# Nanobody design against a Geminicoccus response regulator

The target is a response regulator from Geminicoccus, possibly a single domain of it.

Target sequence: MTLGSAELVILLVEDDPIILLDTSMTLHRLGAGRVDAALTLAEAEAFVNRQRPTVAVMDIELRDGTSFPLADRLQREGTACVFTTGHGAELPIPPDLKDLPIIAKPYDPEQLLLVLKPYLDRKAS

Starting nanobody, numbered sequentially along the chain: DVQLVESGGGLVQPGGSLRLSCAASESISGSYDMAWYRQGPGEQRELVAVILSLGSTVYADSVKGRFTISRDNAKNMVYLLMSNLRPEDTAVYYCNRLFYEPWGQGTQVTVSS

A model of the two together, with the target as the first chain:
């Protein structure tokens, strides 16, 4: 099973352009039909105001703030959320978000696929 | 199927400027990450600039501050404005969806005194 060419919309939020491009390449190789990549929380929020992604992969800390408010909003709206983090250090994750998957950077394609696989098995129609 | 046609290359002196154009056969520039690549003589193709679907841009270190990628969604066009060109910028330039395999003919840029 690949991510396919269906209207499966992945929002990727990552402020490091090298990591963003590498992750976007990985998602395309896994067969993602659409990846919308944001370098800032403001860009990600503008996207979410207009449409709902199927799944969001978000760095916890970005230059313009943490992704916690956006993740909280997306979770309440029914969007699956996955966090990424640049360090294995302890982070004060809000209680409502503590059960979300977290992937430490640097990660490889197999880690990303494993975390996203439950969403790959969903049938959109 | 989307077809991409590059144009705007040519011969230019060092320090000069060129604007490359990439015409898409259908409206994909606003829905996809688009990129310019280049391939110099005897070199591998390398990524030069990216414009993401959400509007942010990313540049190779070798061109930062000199090149600007942009797009015009109404015209299905992607552009690369190249300034302060140097001999090492000599290459065939290609436009494509980021990480997409089929390549067009490209457009030759030659920077020579």
């Amino acid at each position: 099973m690949t991510l396919g060419s269906a209207e499966l919309v992945i929002l990727l939020v990552e402020d490091d352009p090298i990591i963003l491009l590498d992750t976007s390449m990985t998602l395309h190789r896994l067969g993602a039909g659409r990846v919308d990549a944001a370098l800032t929380l403001a860009e990600a929020e503008a996207f979410v105001n207009r449409q709902r992604p199927t799944v969001a992969v978000m760095d916890i800390e970005l230059r313009d703030g943490t992704s916690f408010p956006l993740a909280d909003r997306l979770q309440r709206e029914g969007t699956a959320c996955v966090f990424t983090t640049g360090h294995g250090a302890e982070l004060p994750i809000p209680p409502d978000l503590k059960d979300l998957p977290i992937i430490a950077k640097p990660y490889d394609p197999e880690q990303l696929l494993l975390v996203l696989k439950p969403y790959l098995d969903r049938k959109a129609s | 199927d989307v077809q991409l046609v590059e144009s705007g290359g040519g011969l230019v002196q060092p320090g000069g400027s060129l604007r490359l154009s990439c015409a898409a056969s259908e409206s994909i520039s606003g829905s996809y990450d688009m990129a310019w690549y280049r391939q110099g003589p005897g070199e591998q193709r390398e990524l030069v600039a990216v414009i993401l679907s959400l509007g942010s841009t990313v540049y190779a270190d070798s061109v930062k501050g000199r090149f600007t990628i942009s797009r015009d969604n109404a015209k299905n066009m992607v552009y690369l404005l190249m300034s302060n060109l140097r001999p090492e910028d000599t290459a065939v330039y290609y436009c494509n969806r980021l990480f997409y395999e089929p390549w067009g003919q490209g457009t030759q840029v030659t920077v020579s005194s």

All structures and outcomes here are computed, so each verdict comes from a prediction and none from an assay.

## Variant 1: positions 54 and 99

Serine in place of the binder's Leu54, with alanine in place of Phe99, was predicted to be neutral. In CDR2, Leu54 had rested against the target's Asp36, Ala37, Ala38 and Phe47, whereas serine hydrogen-bonded to Glu43. In CDR3, position 99 moved from the target's Ser24 and Met25 to His28 and Val35. The binder shifted, and its new contacts may have offset the lost ones. The starting design remained the reference.

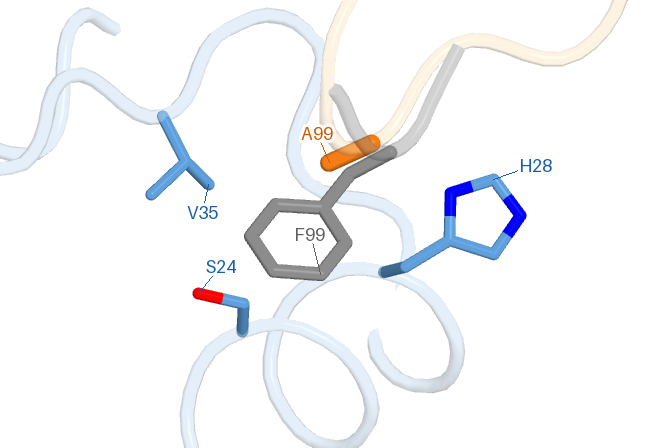
Alanine in place of Phe99 near the target's Ser24, His28 and Val35, with the old binder laid onto the new pose (old side chain gray, new orange, target blue). Each close-up shows one of several predicted models, with close polar atoms joined by dashes; a bond that most other predictions lack is treated as absent in the text.

## Variant 2: positions 50 and 99

Isoleucine in place of Val50 and tyrosine in place of Phe99 greatly reduced predicted binding. Val50, in CDR2, had touched the target's Leu21, and Phe99 had lain against Ser24 and Met25 on the same helix. Both changes added bulk, but the model could not place the variant reliably, so crowding is only a guess.

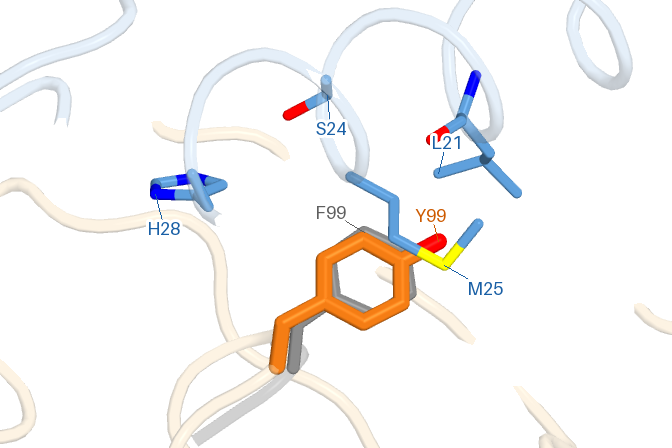
Tyrosine in place of Phe99, laid onto the earlier pose beside the target's Leu21, Ser24, Met25 and His28.

## Variant 3: positions 54 and 56

With valine in place of Leu54 and glycine in place of Ser56, the nanobody was predicted to bind more weakly. Its position on the target became uncertain. Ser56 had touched the target's Leu39 and hydrogen-bonded to Glu43. Glycine has no hydroxyl to offer that carboxylate and may also have loosened CDR2.

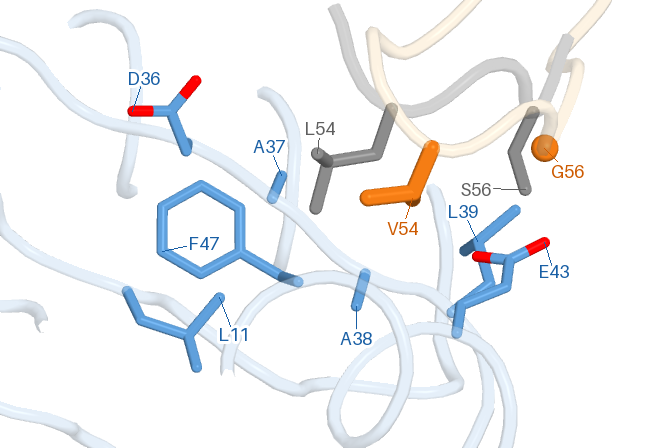
Valine in place of Leu54 and glycine in place of Ser56, near the target's Asp36, Leu39, Glu43 and Phe47.

## Variant 4: positions 54 and 99

Alanine in place of Leu54, paired with leucine in place of Phe99, was predicted to be strongly deleterious, and no dependable complex emerged. Lost bulk alone seems a poor explanation, since variant 1 had tolerated small residues at both positions. Its serine could hydrogen-bond to the target's Glu43, which alanine's side chain cannot.

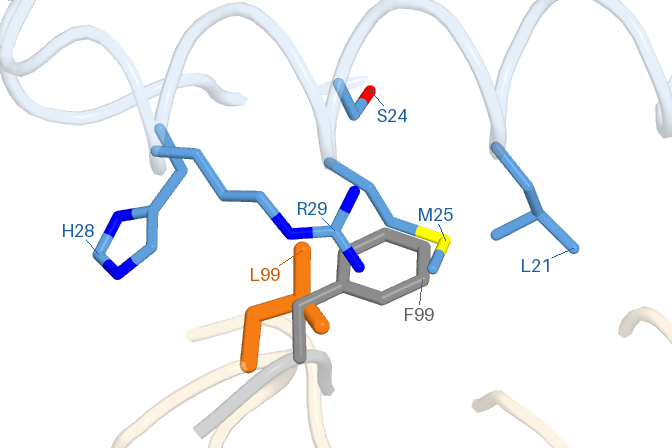
Leucine in place of Phe99, near the target's Leu21, Ser24, Met25 and His28.

## Variant 5: positions 58 and 101

Isoleucine in place of Val58 and aspartate in place of Glu101 greatly improved predicted binding. Like valine, Ile58 in CDR2 sat against the target's Pro17 and Leu21, and its extra carbon may have filled this hydrophobic patch better. Position 101, in CDR3, had no consistent target contact before or after, though an indirect contribution remains possible. Elsewhere, Phe99 gained the target's His28, while Val50 lost its packing against Leu21. This variant became the reference, with both changes carried forward.

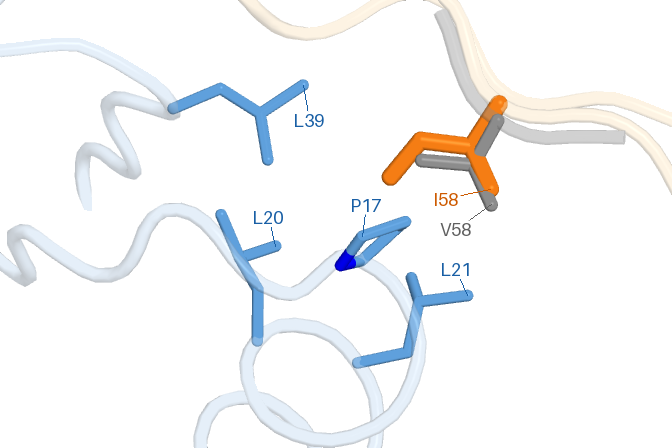
Isoleucine in place of Val58, beside the target's Pro17, Leu20, Leu21 and Leu39.

## Variant 6: positions 32 and 54

The predicted effect of proline in place of Tyr32 and alanine in place of Leu54 was positive. Tyr32, in CDR1, had made no lasting contact, and proline only grazed the target's Arg34 and Asp36. Nearby, however, the backbones of the binder's Ser29 and Gly30 formed hydrogen bonds to Arg34, and Gly30 also bonded to Gln51. Proline restricts the backbone and may have held the loop in a suitable shape.

Ala54 kept leucine's contact with the target's Glu43 but gave up Ala38 and Phe47. Hydrogen bonds from Ser53 to the target's Asp36 and from the Phe99 backbone to His28 also disappeared. Both changes passed into the new reference.

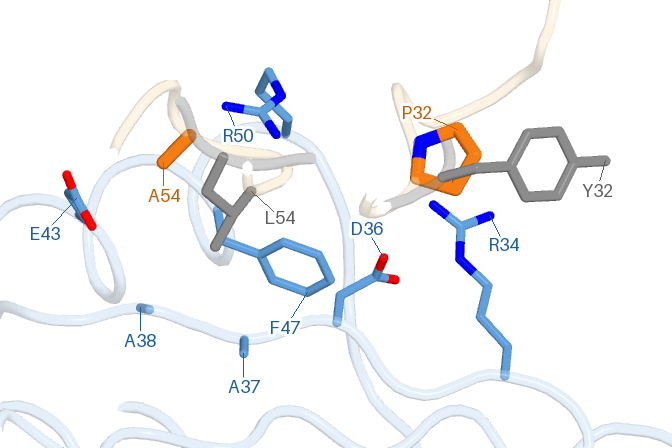
Alanine in place of Leu54 and proline in place of Tyr32, with the target's Arg34, Asp36, Glu43 and Phe47.

## Variant 7: positions 50 and 56

Isoleucine in place of Val50, with asparagine in place of Ser56, was far inferior by the score and could not be placed with confidence. Val50 now only brushed the target's Leu21, while Ser56 still touched Leu39 and bonded to Glu43. Asparagine can donate hydrogen bonds too, but its longer reach may not have suited the site. Ile50, shared with variant 2, was equally suspect.

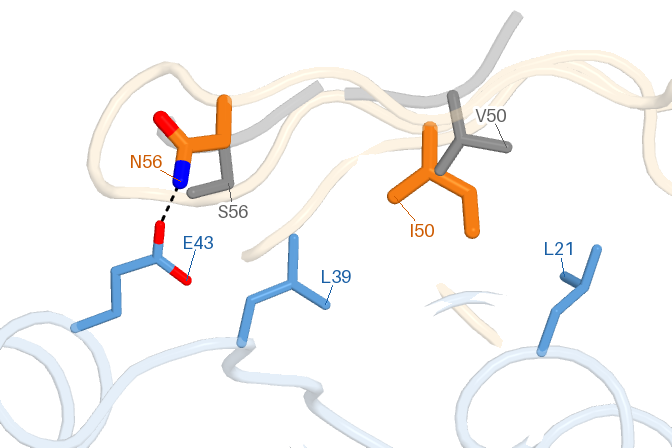
Asparagine in place of Ser56 and isoleucine in place of Val50, near the target's Leu21, Leu39 and Glu43.

## Variant 8: positions 29 and 52

Predicted binding fell sharply with aspartate in place of Ser29 and serine in place of Leu52. No reliable arrangement was found. Leu52, in CDR2, had nestled against the target's Leu20, Ala37 and Leu39, a nonpolar surface that a small polar residue would cover poorly. Ser29 had bonded to Arg34 through its backbone, so the effect of its replacement is harder to judge.

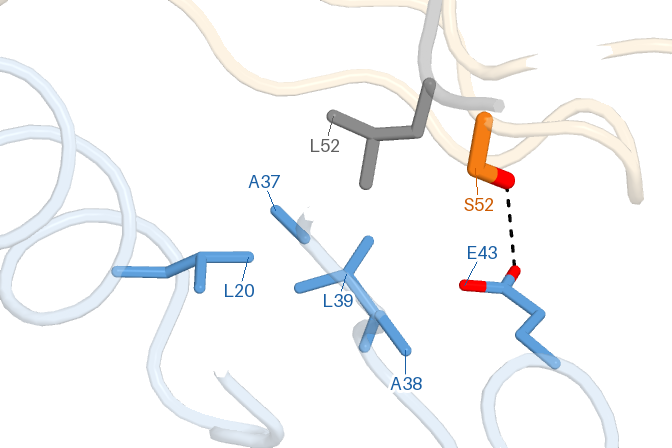
Serine in place of Leu52, near the target's Leu20, Ala37 and Leu39.

## Variant 9: positions 54 and 58

Tyrosine in place of Ala54 and leucine in place of Ile58 had a strongly negative predicted effect. Tyrosine reached beyond the target's Glu43 to Ala46, Phe47 and Arg50, while Leu58 kept Pro17 and Leu21 but lacked isoleucine's contact with Leu39. The binder's Leu52 also lost its packing on the target's Leu20, and Asp33 on Asp36. The ring's added contacts may have come at the expense of a closer fit elsewhere.

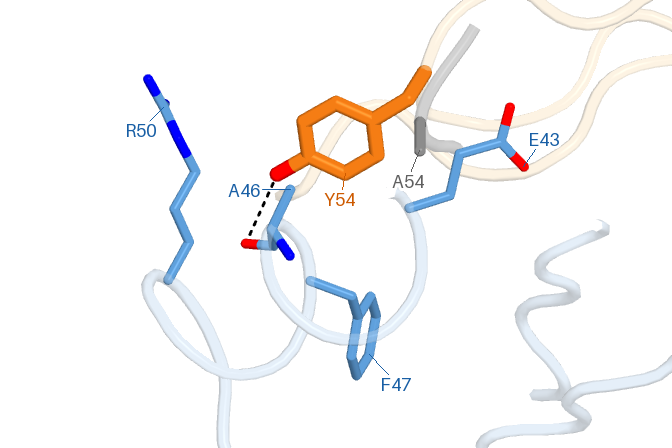
Tyrosine in place of Ala54, with the target's Glu43, Ala46, Phe47 and Arg50.

## Variant 10: positions 33 and 97

A variant with serine in place of Asp33 and asparagine in place of Arg97 was predicted to bind much more weakly, with no settled position. Both original residues had been near like charges: Asp33 in CDR1 beside the target's Asp36, and Arg97 in CDR3 beside Arg34. Yet Asp33 had also hydrogen-bonded to the backbone of the target's Ala37, and that bond may have mattered more than the repulsion.

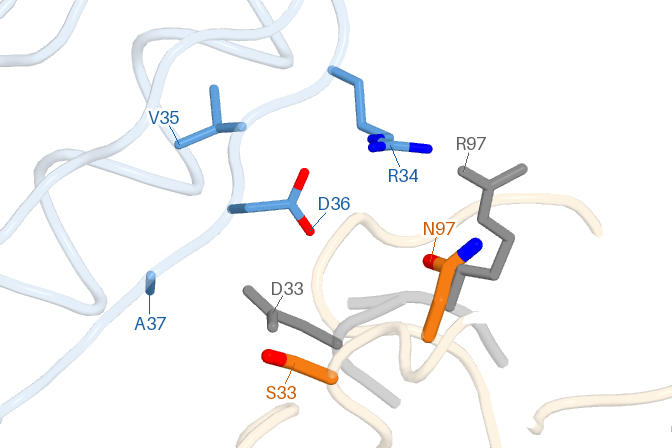
Serine in place of Asp33 and asparagine in place of Arg97, near the target's Arg34, Asp36 and Ala37.

## Variant 11: positions 54 and 99

Arginine in place of Ala54 and tyrosine in place of Phe99 reduced predicted binding. Tyrosine kept the ring's contacts with the target's Leu21, Ser24, Met25 and His28, and added a hydrogen bond to the Leu21 backbone. Arg54 still touched Glu43 but brought a positive charge close to the target's Arg50. That repulsion is a plausible cause, although tyrosine also appeared in variant 2 and cannot be cleared.

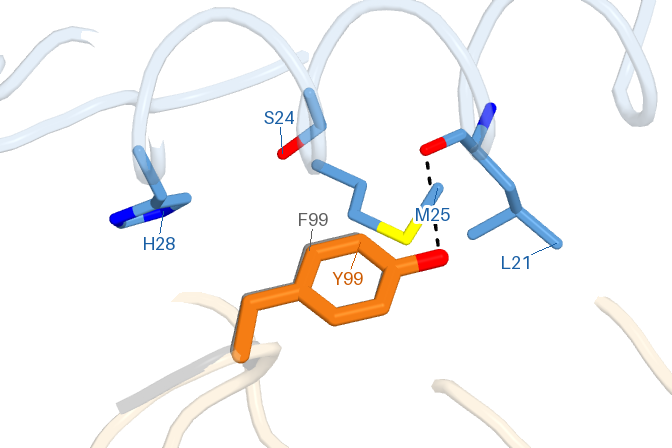
Tyrosine in place of Phe99, with the target's Leu21, Ser24, Met25 and His28.

## Variant 12: positions 57 and 98

Valine in place of Thr57, together with glutamine in place of Leu98, was predicted to be highly deleterious and left the binding geometry unresolved. Thr57, in CDR2, had only skimmed the target's Leu39. Leu98, in CDR3, had leaned on Leu21 and bonded to His28 through its backbone. A polar amide would probably be a poor partner for the target's leucine.

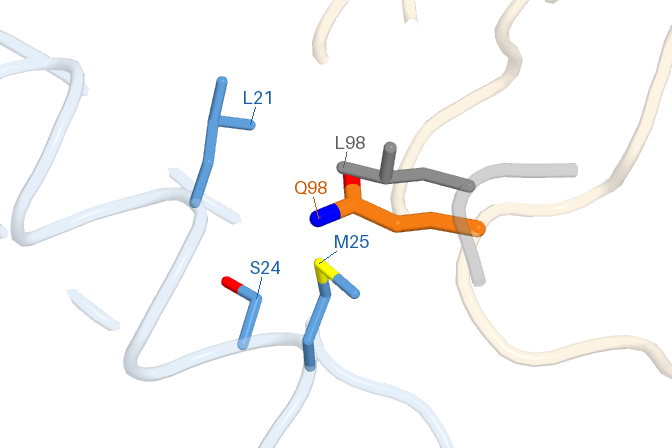
Glutamine in place of Leu98, near the target's Leu21, Ser24 and Met25.

## Variant 13: positions 53 and 99

Proline in place of Ser53 and leucine in place of Phe99 lowered predicted binding substantially, yielding no trustworthy complex. Ser53, in CDR2, had touched the target's Asp36 and Phe47 and hydrogen-bonded to Arg50. Proline lacks the hydroxyl and could have distorted the loop. Leucine, also present in variant 4, may have matched the target's helix less well than a flat ring.

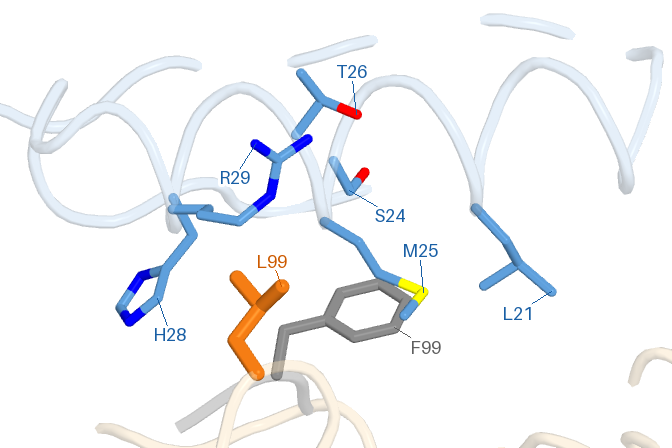
Leucine in place of Phe99, beside the target's Leu21, Ser24, Met25 and His28.

## Variant 14: positions 33 and 100

Histidine in place of Asp33 and phenylalanine in place of Tyr100 proved far inferior by the score, and the placement was uncertain. Tyr100, in CDR3, had rested on the target's His28 and hydrogen-bonded to the Gly33 backbone. Losing its hydroxyl and the Asp33 carboxylate may have removed two links to the target's main chain.

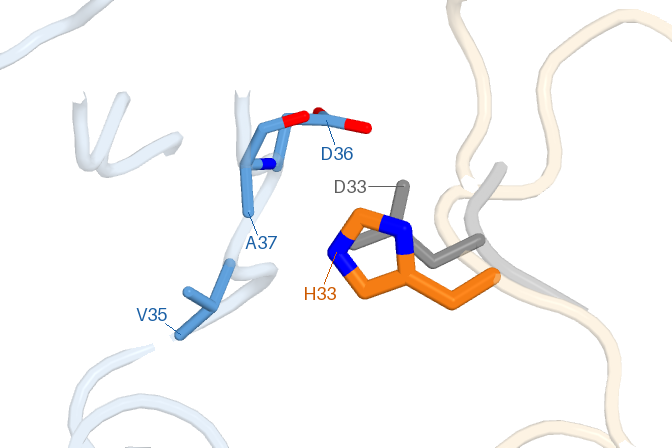
Histidine in place of Asp33, near the target's Val35, Asp36 and Ala37.

## Variant 15: positions 58 and 97

With glutamate in place of Ile58 and proline in place of Arg97, predicted binding dropped steeply and no clear pose remained. Ile58 had covered the target's Pro17, Leu21 and Leu39, where burying a charge would probably be costly. Proline removed the like charge near the target's Arg34 but may have bent the base of CDR3.

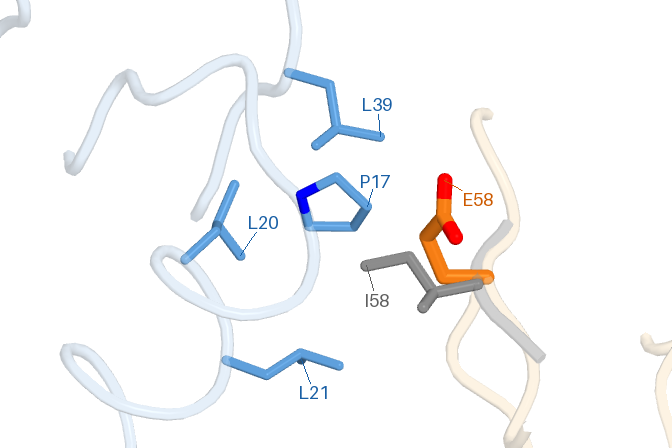
Glutamate in place of Ile58, near the target's Pro17, Leu21 and Leu39.

## Variant 16: positions 31 and 56

The predicted effect was strongly negative for tyrosine in place of Ser31 with threonine in place of Ser56. The model did not settle on a complex. Ser31, in CDR1, had only lightly touched the target's Arg34, and threonine retained a hydroxyl that could serve Glu43, so the old contacts do not readily explain the result.

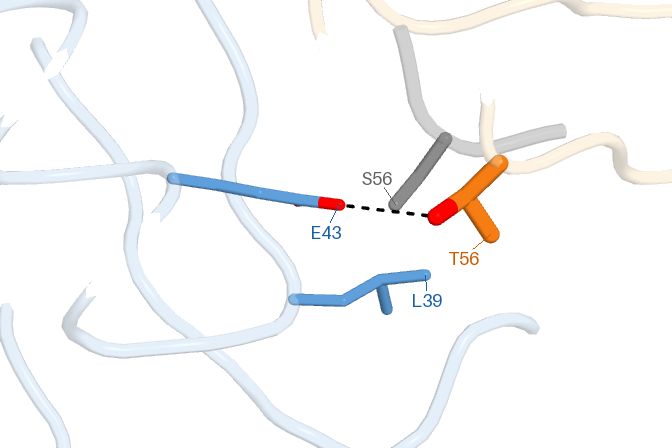
Threonine in place of Ser56, beside the target's Leu39 and Glu43.

## Variant 17: positions 32 and 52

Phenylalanine in place of both Pro32 and Leu52 was predicted to weaken binding severely, and the variant could not be positioned reliably. A rigid ring may have fitted poorly where Leu52 met the target's Leu20, Ala37 and Leu39. Removing proline may also have relaxed CDR1 beside the target's Arg34.

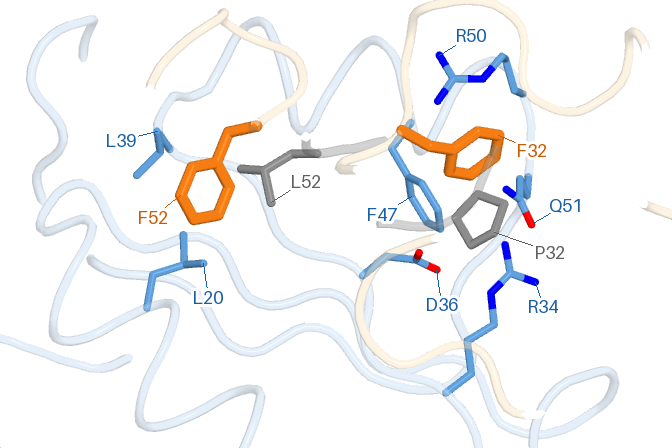
Phenylalanine in place of Leu52 and Pro32, near the target's Leu20, Arg34, Asp36 and Leu39.

## Variant 18: positions 32 and 97

Tyrosine in place of Pro32, restoring the starting residue, and glutamine in place of Arg97 were together predicted to be deleterious. Gln97 made no persistent contact. Tyr32 lay against the target's Arg34, and the Ser31 backbone gained a hydrogen bond to it. However, the backbone bonds that Ser29 and Gly30 had gained in variant 6 vanished, supporting the idea that proline organized CDR1.

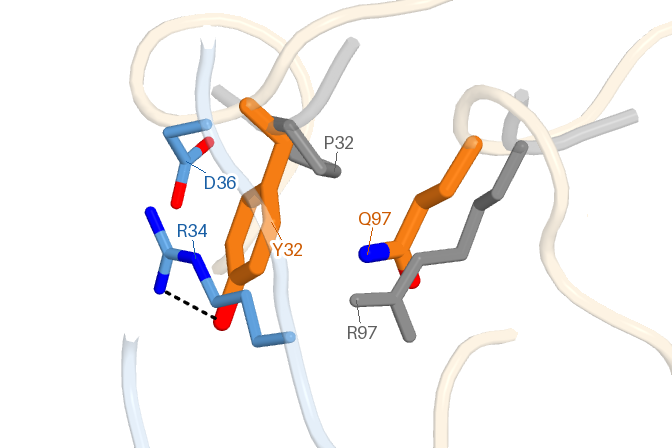
Tyrosine in place of Pro32 and glutamine in place of Arg97, with the target's Arg34 and Asp36.

## Variant 19: positions 30 and 33

Tyrosine in place of Gly30 and histidine in place of Asp33 left predicted binding much reduced, without a credible pose. Glycine permits unusual backbone angles, which may have enabled its bonds to the target's Arg34 and Gln51. Histidine, as in variant 14, may have been unable to reproduce aspartate's bond to the Ala37 backbone.

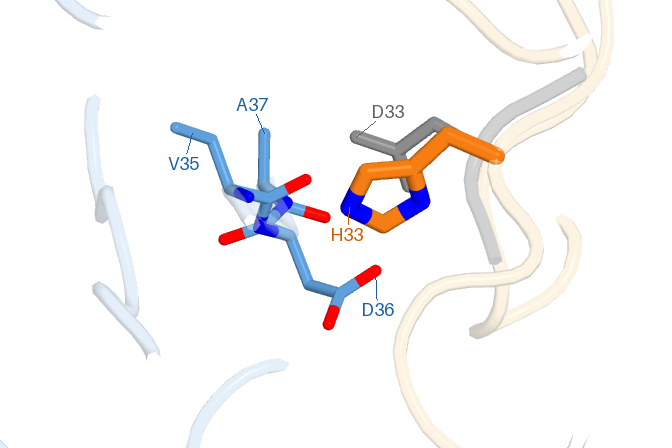
Histidine in place of Asp33, laid onto the earlier pose near the target's Val35, Asp36 and Ala37.

## What this target wants from a binder

The best design was variant 6, carrying Pro32, Ala54, Ile58 and Asp101. It was far superior to the start by the score, though its predicted interface was only moderately confident.

Final sequence: DVQLVESGGGLVQPGGSLRLSCAASESISGSPDMAWYRQGPGEQRELVAVILSAGSTIYADSVKGRFTISRDNAKNMVYLLMSNLRPEDTAVYYCNRLFYDPWGQGTQVTVSS

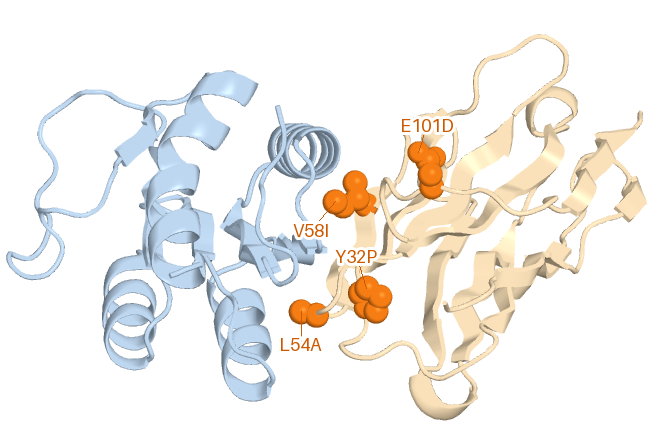
The final complex, with the target pale blue, the binder pale orange and side chains that differ from the start as orange spheres.

Because changes came in pairs, preferences at single positions are inferences. The predictions favor aliphatic side chains over the target's Pro17, Leu20, Leu21 and Leu39, supplied by the binder's Leu52, Ile58, Leu98 and framework Leu47. They also favor the rings of Phe99 and Tyr100 near the target's His28.

On the polar side, they favor small residues in CDR2, with Ser53 bonding to the target's Arg50 and Ser56 to Glu43, and Ala54 between them. In CDR1, they favor Pro32 and Gly30, with the loop's backbone meeting the target's Arg34 and Gln51, and Asp33 bonding to the Ala37 backbone.

The predictions argue against polar or charged residues on the hydrophobic patch, large side chains at binder position 54, and extra bulk at positions 50, 52 and 56. They also caution against replacing Asp33 or Arg97 merely to remove a like charge, since every variant that replaced either was predicted to bind more weakly.